# Stepwise mutation of a nanobody against a Caldivirga transcription elongation factor

The target is a transcription elongation factor from Caldivirga, or possibly one domain of it.

Target sequence: MATLRYRCPYCGTRLTMISGGDELMVGCSKCGIYVIVNIDDALREVDSNVSSESVEKALARVMYKKYLMYSVKAMAVRESAKSINNSPQGR

Starting nanobody, numbered sequentially along the chain: QLQLVESGGGLVQAGGSLRLSCTASGSTYLMGWFRQGPGKEREFVAYIIVSSGSTYYADSVKGRFTISRDNAKNTLYLQMNSLKSEDTAVYYCAAAETRLVANLVWGKGTRVTVSS

The two are predicted to dock like this:
Amino acid sequence: MATLRYRCPYCGTRLTMISGGDELMVGCSKCGIYVIVNIDDALREVDSNVSSESVEKALARVMYKKYLMYSVKAMAVRESAKSINNSPQGR
Amino acid sequence: QLQLVESGGGLVQAGGSLRLSCTASGSTYLMGWFRQGPGKEREFVAYIIVSSGSTYYADSVKGRFTISRDNAKNTLYLQMNSLKSEDTAVYYCAAAETRLVANLVWGKGTRVTVSS
Repeated sequence: MATLRYRCPYCGTRLTMISGGDELMVGCSKCGIYVIVNIDDALREVDSNVSSESVEKALARVMYKKYLMYSVKAMAVRESAKSINNSPQGR
Repeated sequence: QLQLVESGGGLVQAGGSLRLSCTASGSTYLMGWFRQGPGKEREFVAYIIVSSGSTYYADSVKGRFTISRDNAKNTLYLQMNSLKSEDTAVYYCAAAETRLVANLVWGKGTRVTVSS
């Protein structure tokens, strides 16, 4: 488990990456949003873009992009649920 | 609409043991435990990949906690041994239905209090 240099766009907390087996998970512990990807798929993206500097830095960047892309949907669903719960008819 | 129901929380003395359970209402790809202590942010505890049975632990619980799953019952377990006061938290079951999920499904939590 590693704390990334990248921050959650919703609360500013540093994102956490958890690696193990076939899976990588990146998320925000404060927002409770996590994105899970296959490690081979993430590494394949690194291989197509990797510099000679650091695979770890490139992987963190790949996972940050995935968090940004997929967390938007999670936040949209969460906000829709709040609107329904605040409406007397939208149970 | 996957639902997760935790049970097994309670009060236990330091050095004691406790087993948490979480039953899922449908198919899961990954299941895990997170916890939130008083005044703290929610933190990762452990997860298991359903298809492979592979397990992963936070450093703070490694060697003391064991995650396991009964596939036939769709039930996740967390065996907690050698409990410490810093393990006091609300423990949340979490699950992903598929590999790529931006928003984990969460249970309502079960409270564990470790008294010294």

All structures and outcomes here come from computation, not from an assay.

## 1. Leu104Tyr

Should the binder carry Leu104Tyr, in its CDR3 loop, its predicted affinity falls. Neither version is placed reliably on the target, so no contact explains the cost of the larger aromatic side chain. The starting nanobody remains the parent sequence, the best design so far and the basis of the next step.

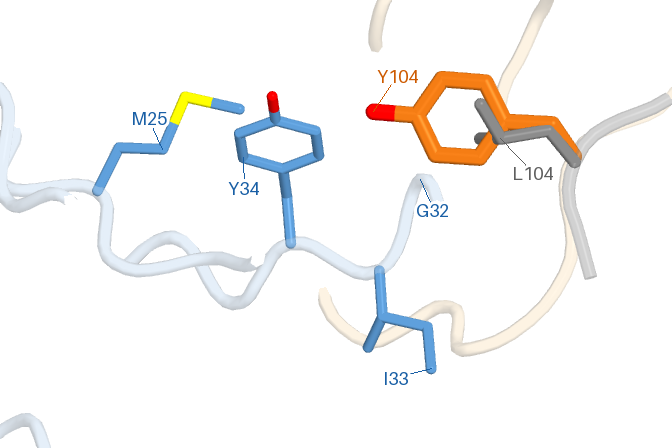
Leu104Tyr near target Met25, Gly32, Ile33 and Tyr34, with the old binder overlaid on the new pose, the old side chain gray, the new one orange and target residues blue. Dashes in these pictures mark polar contacts in a single prediction; the text goes by what most predictions agree on, which may be fewer bonds.

## 2. Tyr29His

Carrying Tyr29His in CDR1, the binder is expected to attach less firmly. Histidine offers a smaller, more polar ring, but the binding mode is uncertain with either residue and the cause stays open. Tyrosine is retained.

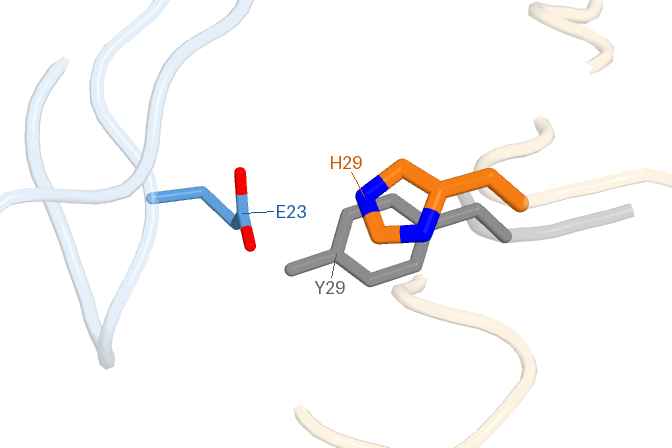
Tyr29His beside target Glu23.

## 3. Tyr56Asn

The Tyr56Asn mutation, at the end of CDR2, is classified as neutral for predicted affinity. An amide replaces the aromatic ring, with no dependable contacts to compare before or after. The parent sequence is unchanged.

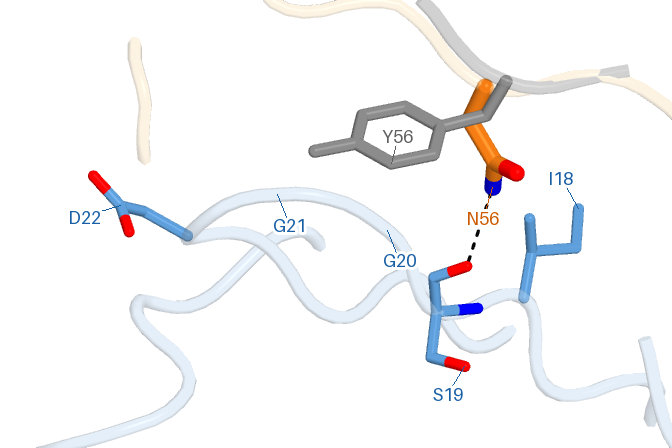
Tyr56Asn with the target stretch from Ile18 to Asp22.

## 4. Ile49Pro

For the modelled complex, Ile49Pro in CDR2 is an affinity-reducing change and is discarded. Proline removes a backbone NH and may strain the loop, although neither version docks clearly enough to confirm this.

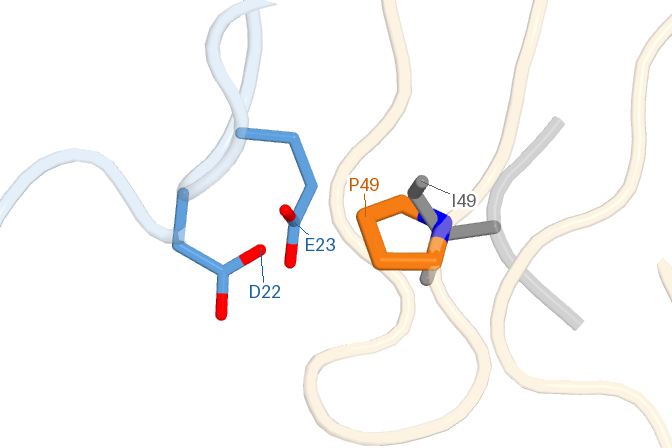
Ile49Pro near target Asp22 and Glu23.

## 5. Tyr29Phe

The binder is altered by Tyr29Phe, and its predicted grip stays about as it was. The mutation removes only a hydroxyl, whose role cannot be read while the binder's placement is unresolved. It is not adopted.

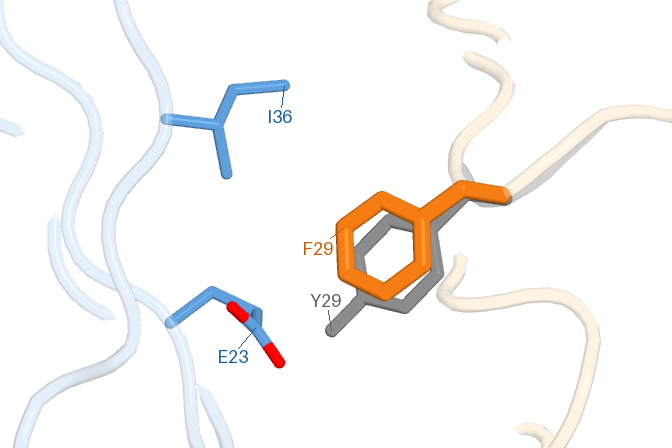
Tyr29Phe with target Glu23 and Ile36.

## 6. Leu100Ile

Should the binder carry Leu100Ile in CDR3, its computed affinity holds roughly steady. The parent sequence has no settled binding mode, whereas the isoleucine rests against target Tyr70. That contact brings no clear advantage, and leucine stays.

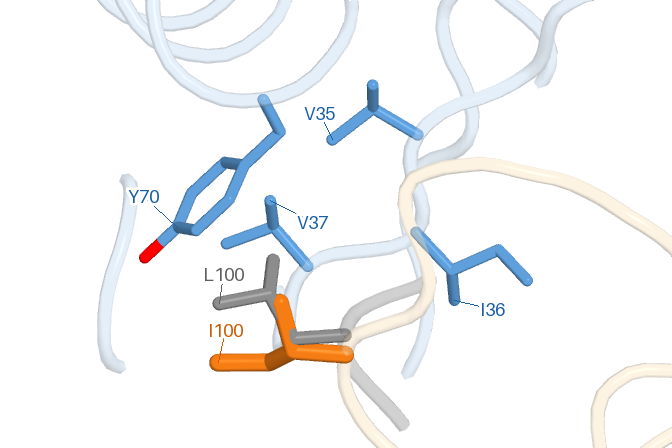
Leu100Ile with target Val35, Ile36, Val37 and Tyr70.

## 7. Ile49Lys

Carrying Ile49Lys, the binder is predicted to attach more firmly. With isoleucine its position is uncertain; lysine lies against target Asp22 and Glu23 and forms salt bridges with both. A long, positively charged side chain suits these adjacent acids and probably helps fix the binder's orientation. Lys49 enters the parent sequence.

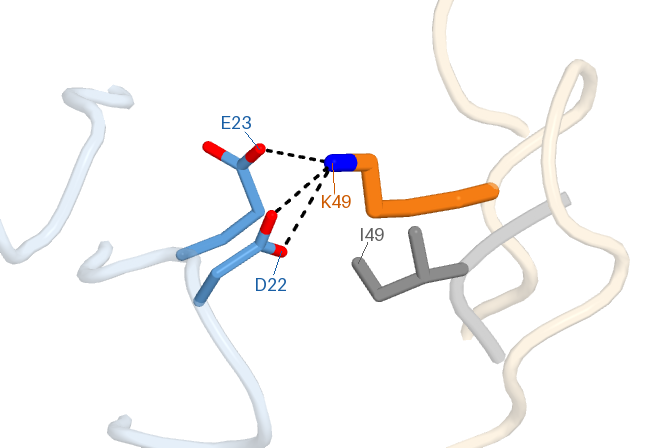
Ile49Lys beside target Asp22 and Glu23.

## 8. Tyr47Asp

The Tyr47Asp mutation, at the start of CDR2, is predicted to be affinity-reducing. The tyrosine hydrogen-bonds to the backbone of target Gly20 and leans on target Met25, while the mutant loses its defined placement. Aspartate is probably too short for these roles and may be repelled by the nearby target acids. Tyrosine is kept.

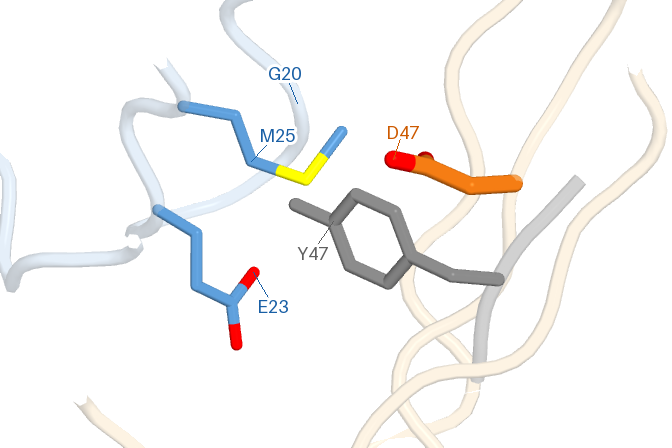
Tyr47Asp with target Gly20, Glu23 and Met25.

## 9. Leu30Val

In the computed complex, the CDR1 variant Leu30Val is an affinity-reducing change. Leucine makes a nonpolar contact with target Met25, and with valine the binder no longer docks reliably. The shorter, beta-branched side chain may fail to reach this surface. The parent sequence stands.

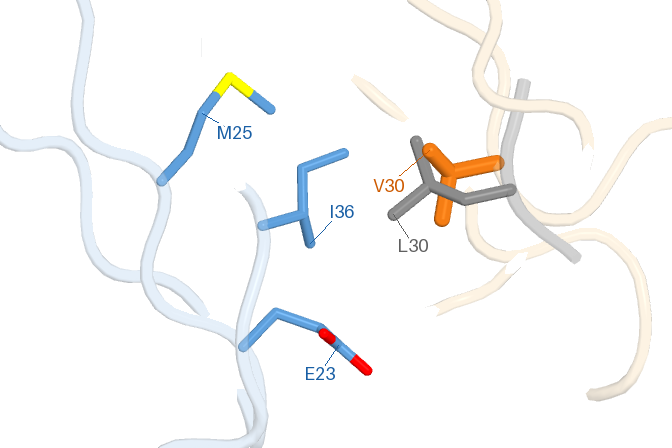
Leu30Val with target Glu23, Met25 and Ile36.

## 10. Ala102Trp

Altering CDR3 by Ala102Trp leaves the binder's expected grip much the same. Alanine contacts target Tyr70, and tryptophan extends this to Lys73 and Ala74 on the same helix. Elsewhere, binder Phe34 gains contact with target Ile18, while binder Glu41 loses its packing against target Ser29. The bulk is accommodated without net benefit and is not carried forward.

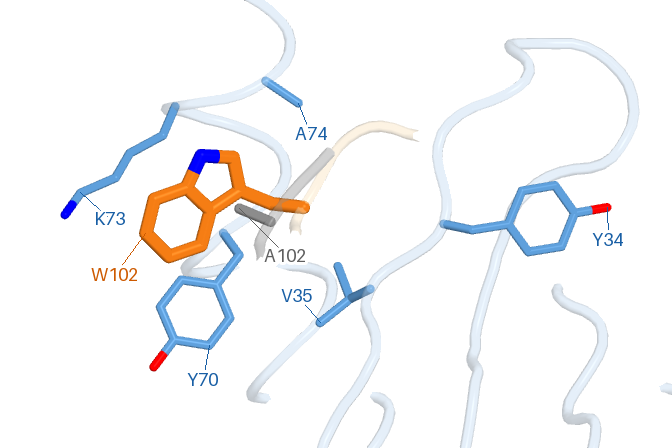
Ala102Trp with target Tyr34, Val35, Tyr70, Lys73 and Ala74.

## 11. Leu30Phe

Should the binder carry Leu30Phe, its predicted affinity drops. Leucine's contact with target Met25 gives way to an uncertain binding mode. Since both a smaller side chain and a larger ring do worse, the site appears to prefer leucine's size and shape. Leucine remains.

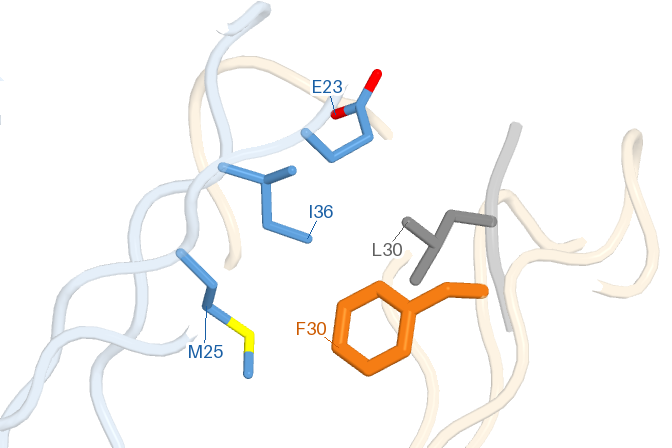
Leu30Phe near target Glu23, Met25 and Ile36.

## 12. Asn103Val

Carrying Asn103Val in CDR3, the binder is expected to hold the target more firmly. Both residues sit against target Ala74, so no new partner accounts for the gain. Plausibly, a nonpolar side chain matches the alanine methyl group better than an amide does. Val103 joins the parent sequence.

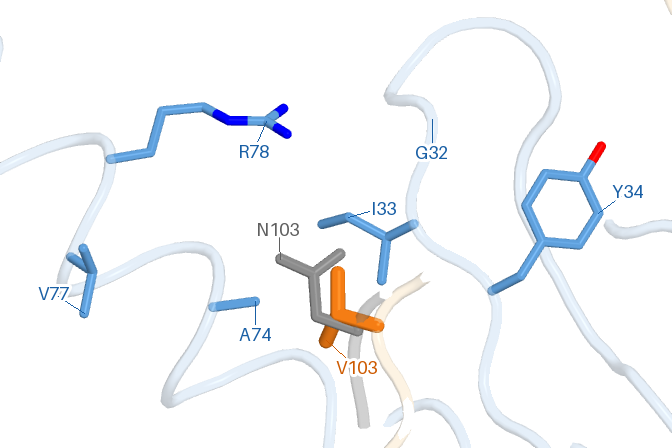
Asn103Val with target Gly32, Ile33, Tyr34, Ala74, Val77 and Arg78.

## 13. Ala102Ser

The Ala102Ser mutation is classified as enhancing predicted affinity. In the current parent sequence, alanine only grazes target Tyr34, Val35 and Ile36, whereas serine forms a backbone-to-backbone hydrogen bond with Ile36. Binder Arg99 also gains a hydrogen bond to target Asn38, and binder Leu30 loses contact with target Met25.

Because the bond to target Ile36 does not use the hydroxyl, serine may act indirectly, favoring a loop shape that pairs with the target strand. Ser102 is carried forward.

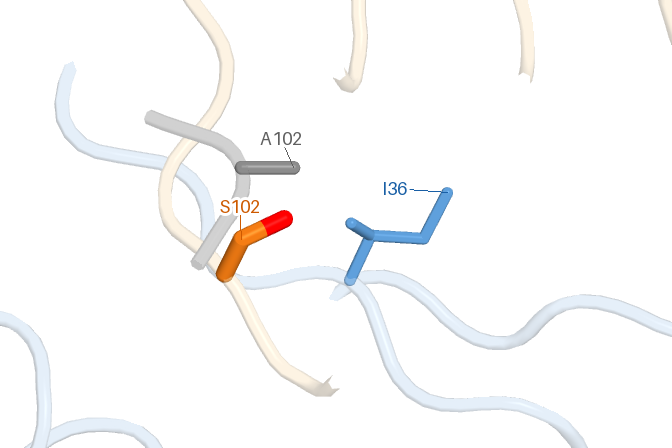
Ala102Ser beside target Ile36.

## 14. Leu30Ala

For the modelled complex, Leu30Ala is a strongly affinity-reducing change. Leucine now rests on target Ile36, while alanine keeps no stable contact. Binder Lys49 also stops packing against target Glu23, and binder Arg99 loses both its hydrogen bond and its packing with target Asn38. These wider losses suggest that leucine helps seat the surrounding loops, and it is retained.

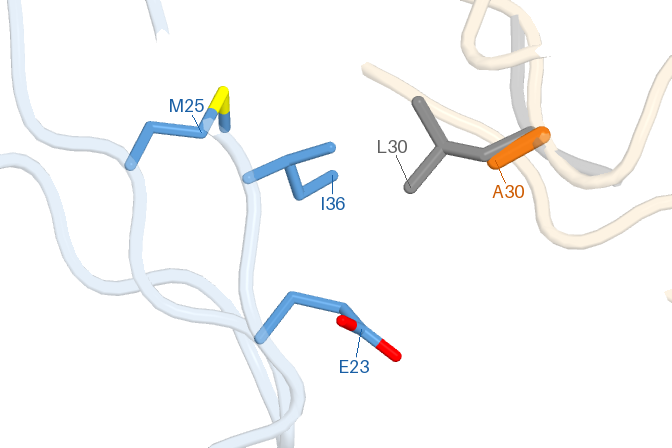
Leu30Ala with target Glu23, Met25 and Ile36.

## 15. Tyr29Phe

The binder is again altered by Tyr29Phe, and its predicted grip loosens. Both rings touch target Glu23, but only tyrosine can hydrogen-bond to it. Binder Arg99 also loses its contacts with target Asn38 and its salt bridge to target Asp41.

The same mutation is neutral in step 5, which suggests that the hydroxyl matters once the binder is positioned to use it. The parent sequence keeps Tyr29.

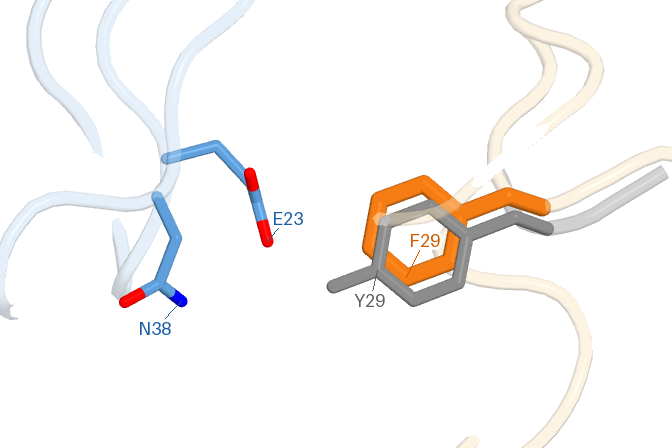
Tyr29Phe with target Glu23 and Asn38.

## 16. Tyr56Glu

Should the binder carry Tyr56Glu, its computed affinity declines. Glutamate preserves the contact with target Gly20 but loses tyrosine's hydrogen bond to the backbone of target Ser19. That loss, perhaps with added negative charge near the acidic patch, may explain the result. The neutral asparagine of step 3 predates a defined binding mode, when there may be no such bond to lose. Tyrosine stays.

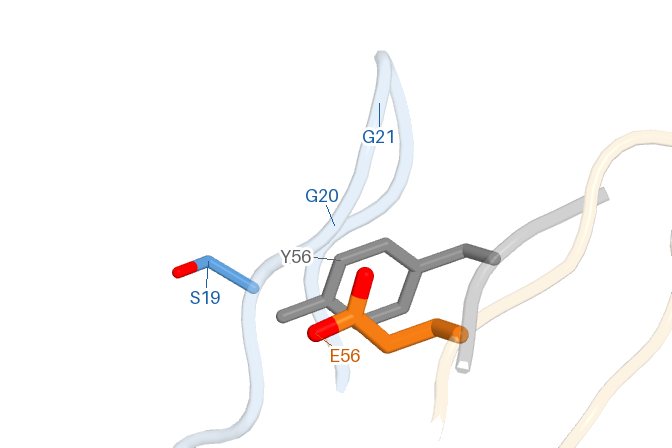
Tyr56Glu with target Ser19, Gly20 and Gly21.

## 17. Val101Pro

Carrying Val101Pro in CDR3, the binder is predicted to attach more firmly. Proline touches target Val37 and Tyr70 just as valine does, and the differences lie elsewhere. Binder Leu30 shifts from target Ile36 to Met25, binder Leu100 picks up target Ile36, and binder Tyr47 gains a hydrogen bond to target Glu23. Binder Arg99 gives up its contacts with target Asn38.

Proline may stiffen the loop in a favorable conformation while preserving its nonpolar contacts. Pro101 enters the parent sequence.

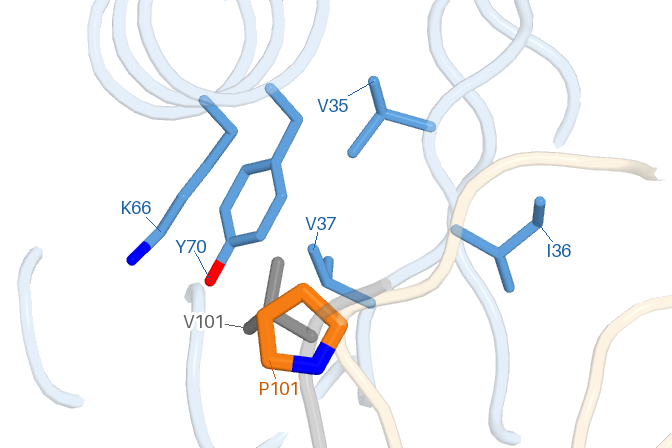
Val101Pro with target Val35, Ile36, Val37, Lys66 and Tyr70.

## 18. Tyr47Gly

The Tyr47Gly mutation is classified as greatly reducing predicted affinity. Tyrosine lies across target Gly20, Glu23 and Met25, hydrogen-bonding to the Gly20 backbone and to Glu23, whereas glycine makes no lasting contact. Binder Leu30 also loses target Met25, and binder Phe34 loses target Ile18. Together with the aspartate result, this points to a need for a large side chain that can both pack and hydrogen-bond. The mutation is discarded.

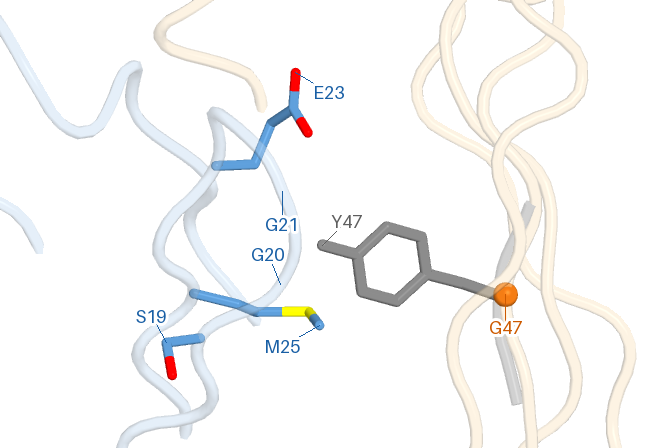
Tyr47Gly with target Ser19, Gly20, Gly21, Glu23 and Met25.

## 19. Val103Ile

For the binder in complex with the target, Val103Ile is predicted to be affinity-neutral. Valine at this stage contacts target Tyr70, and the longer isoleucine reaches target Ala74 as well. Either branched nonpolar residue seems adequate, and the parent sequence keeps valine.

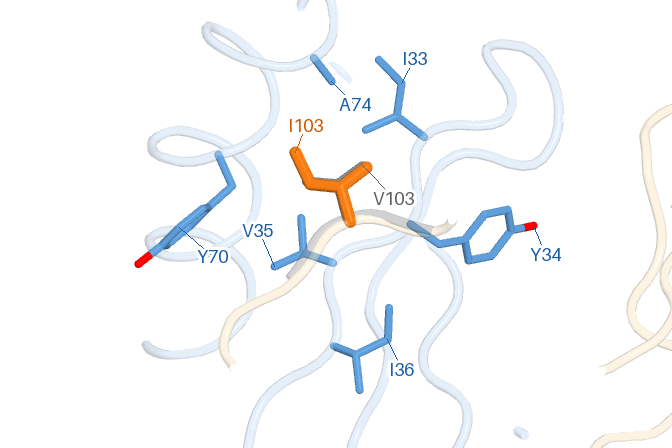
Val103Ile with target Ile33 to Ile36, Tyr70 and Ala74.

## Final design and target preferences

The best design combines Ile49Lys, Val101Pro, Ala102Ser and Asn103Val. It is predicted to bind far better than the starting nanobody, and its interface is modelled with confidence.

Final sequence: QLQLVESGGGLVQAGGSLRLSCTASGSTYLMGWFRQGPGKEREFVAYIKVSSGSTYYADSVKGRFTISRDNAKNTLYLQMNSLKSEDTAVYYCAAAETRLPSVLVWGKGTRVTVSS

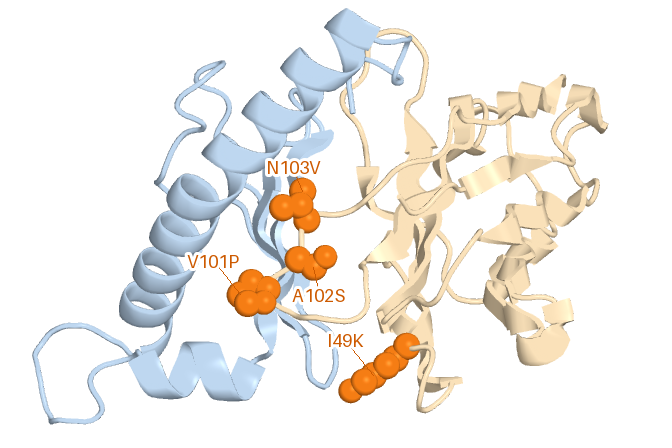
The whole final complex, with the target pale blue, the binder pale orange and the side chains that differ from the start as orange spheres.

Around target Gly20 to Met25, the predictions favor a positive charge supported by tyrosines. Binder Lys49 pairs with target Asp22 and Glu23, and binder Tyr29 and Tyr47 hydrogen-bond to that same glutamate. Binder Tyr47 and Tyr56 bond to the backbone of target Gly20 and Gly21, respectively. Binder position 30, against target Met25, favors leucine over alanine, valine and phenylalanine.

Along the target strand from Tyr34 to Val37 and the adjoining Tyr70, they favor backbone pairing flanked by nonpolar side chains. Binder Ser102 and Leu104 pair with the main chain of target Ile36 and Tyr34, respectively, while binder Leu100, Pro101 and Val103 together cover target Ile36, Val37 and Tyr70. Several unmutated positions complete the interface, though their preferences are untested: binder Phe34 and Phe44 meet target Ile18, binder Glu41 and Arg42 bond to target Ser29, and binder Trp106 lies against target Gly32 and Tyr34.

The predictions argue against acidic residues at binder positions 47 and 56, against removing the Tyr29 hydroxyl once the binder is seated, and most strongly against cutting Tyr47 or Leu30 back to a minimal residue. Extra bulk at binder positions 102 and 103 touches more of the target helix without raising expected affinity, so serine and valine suffice there.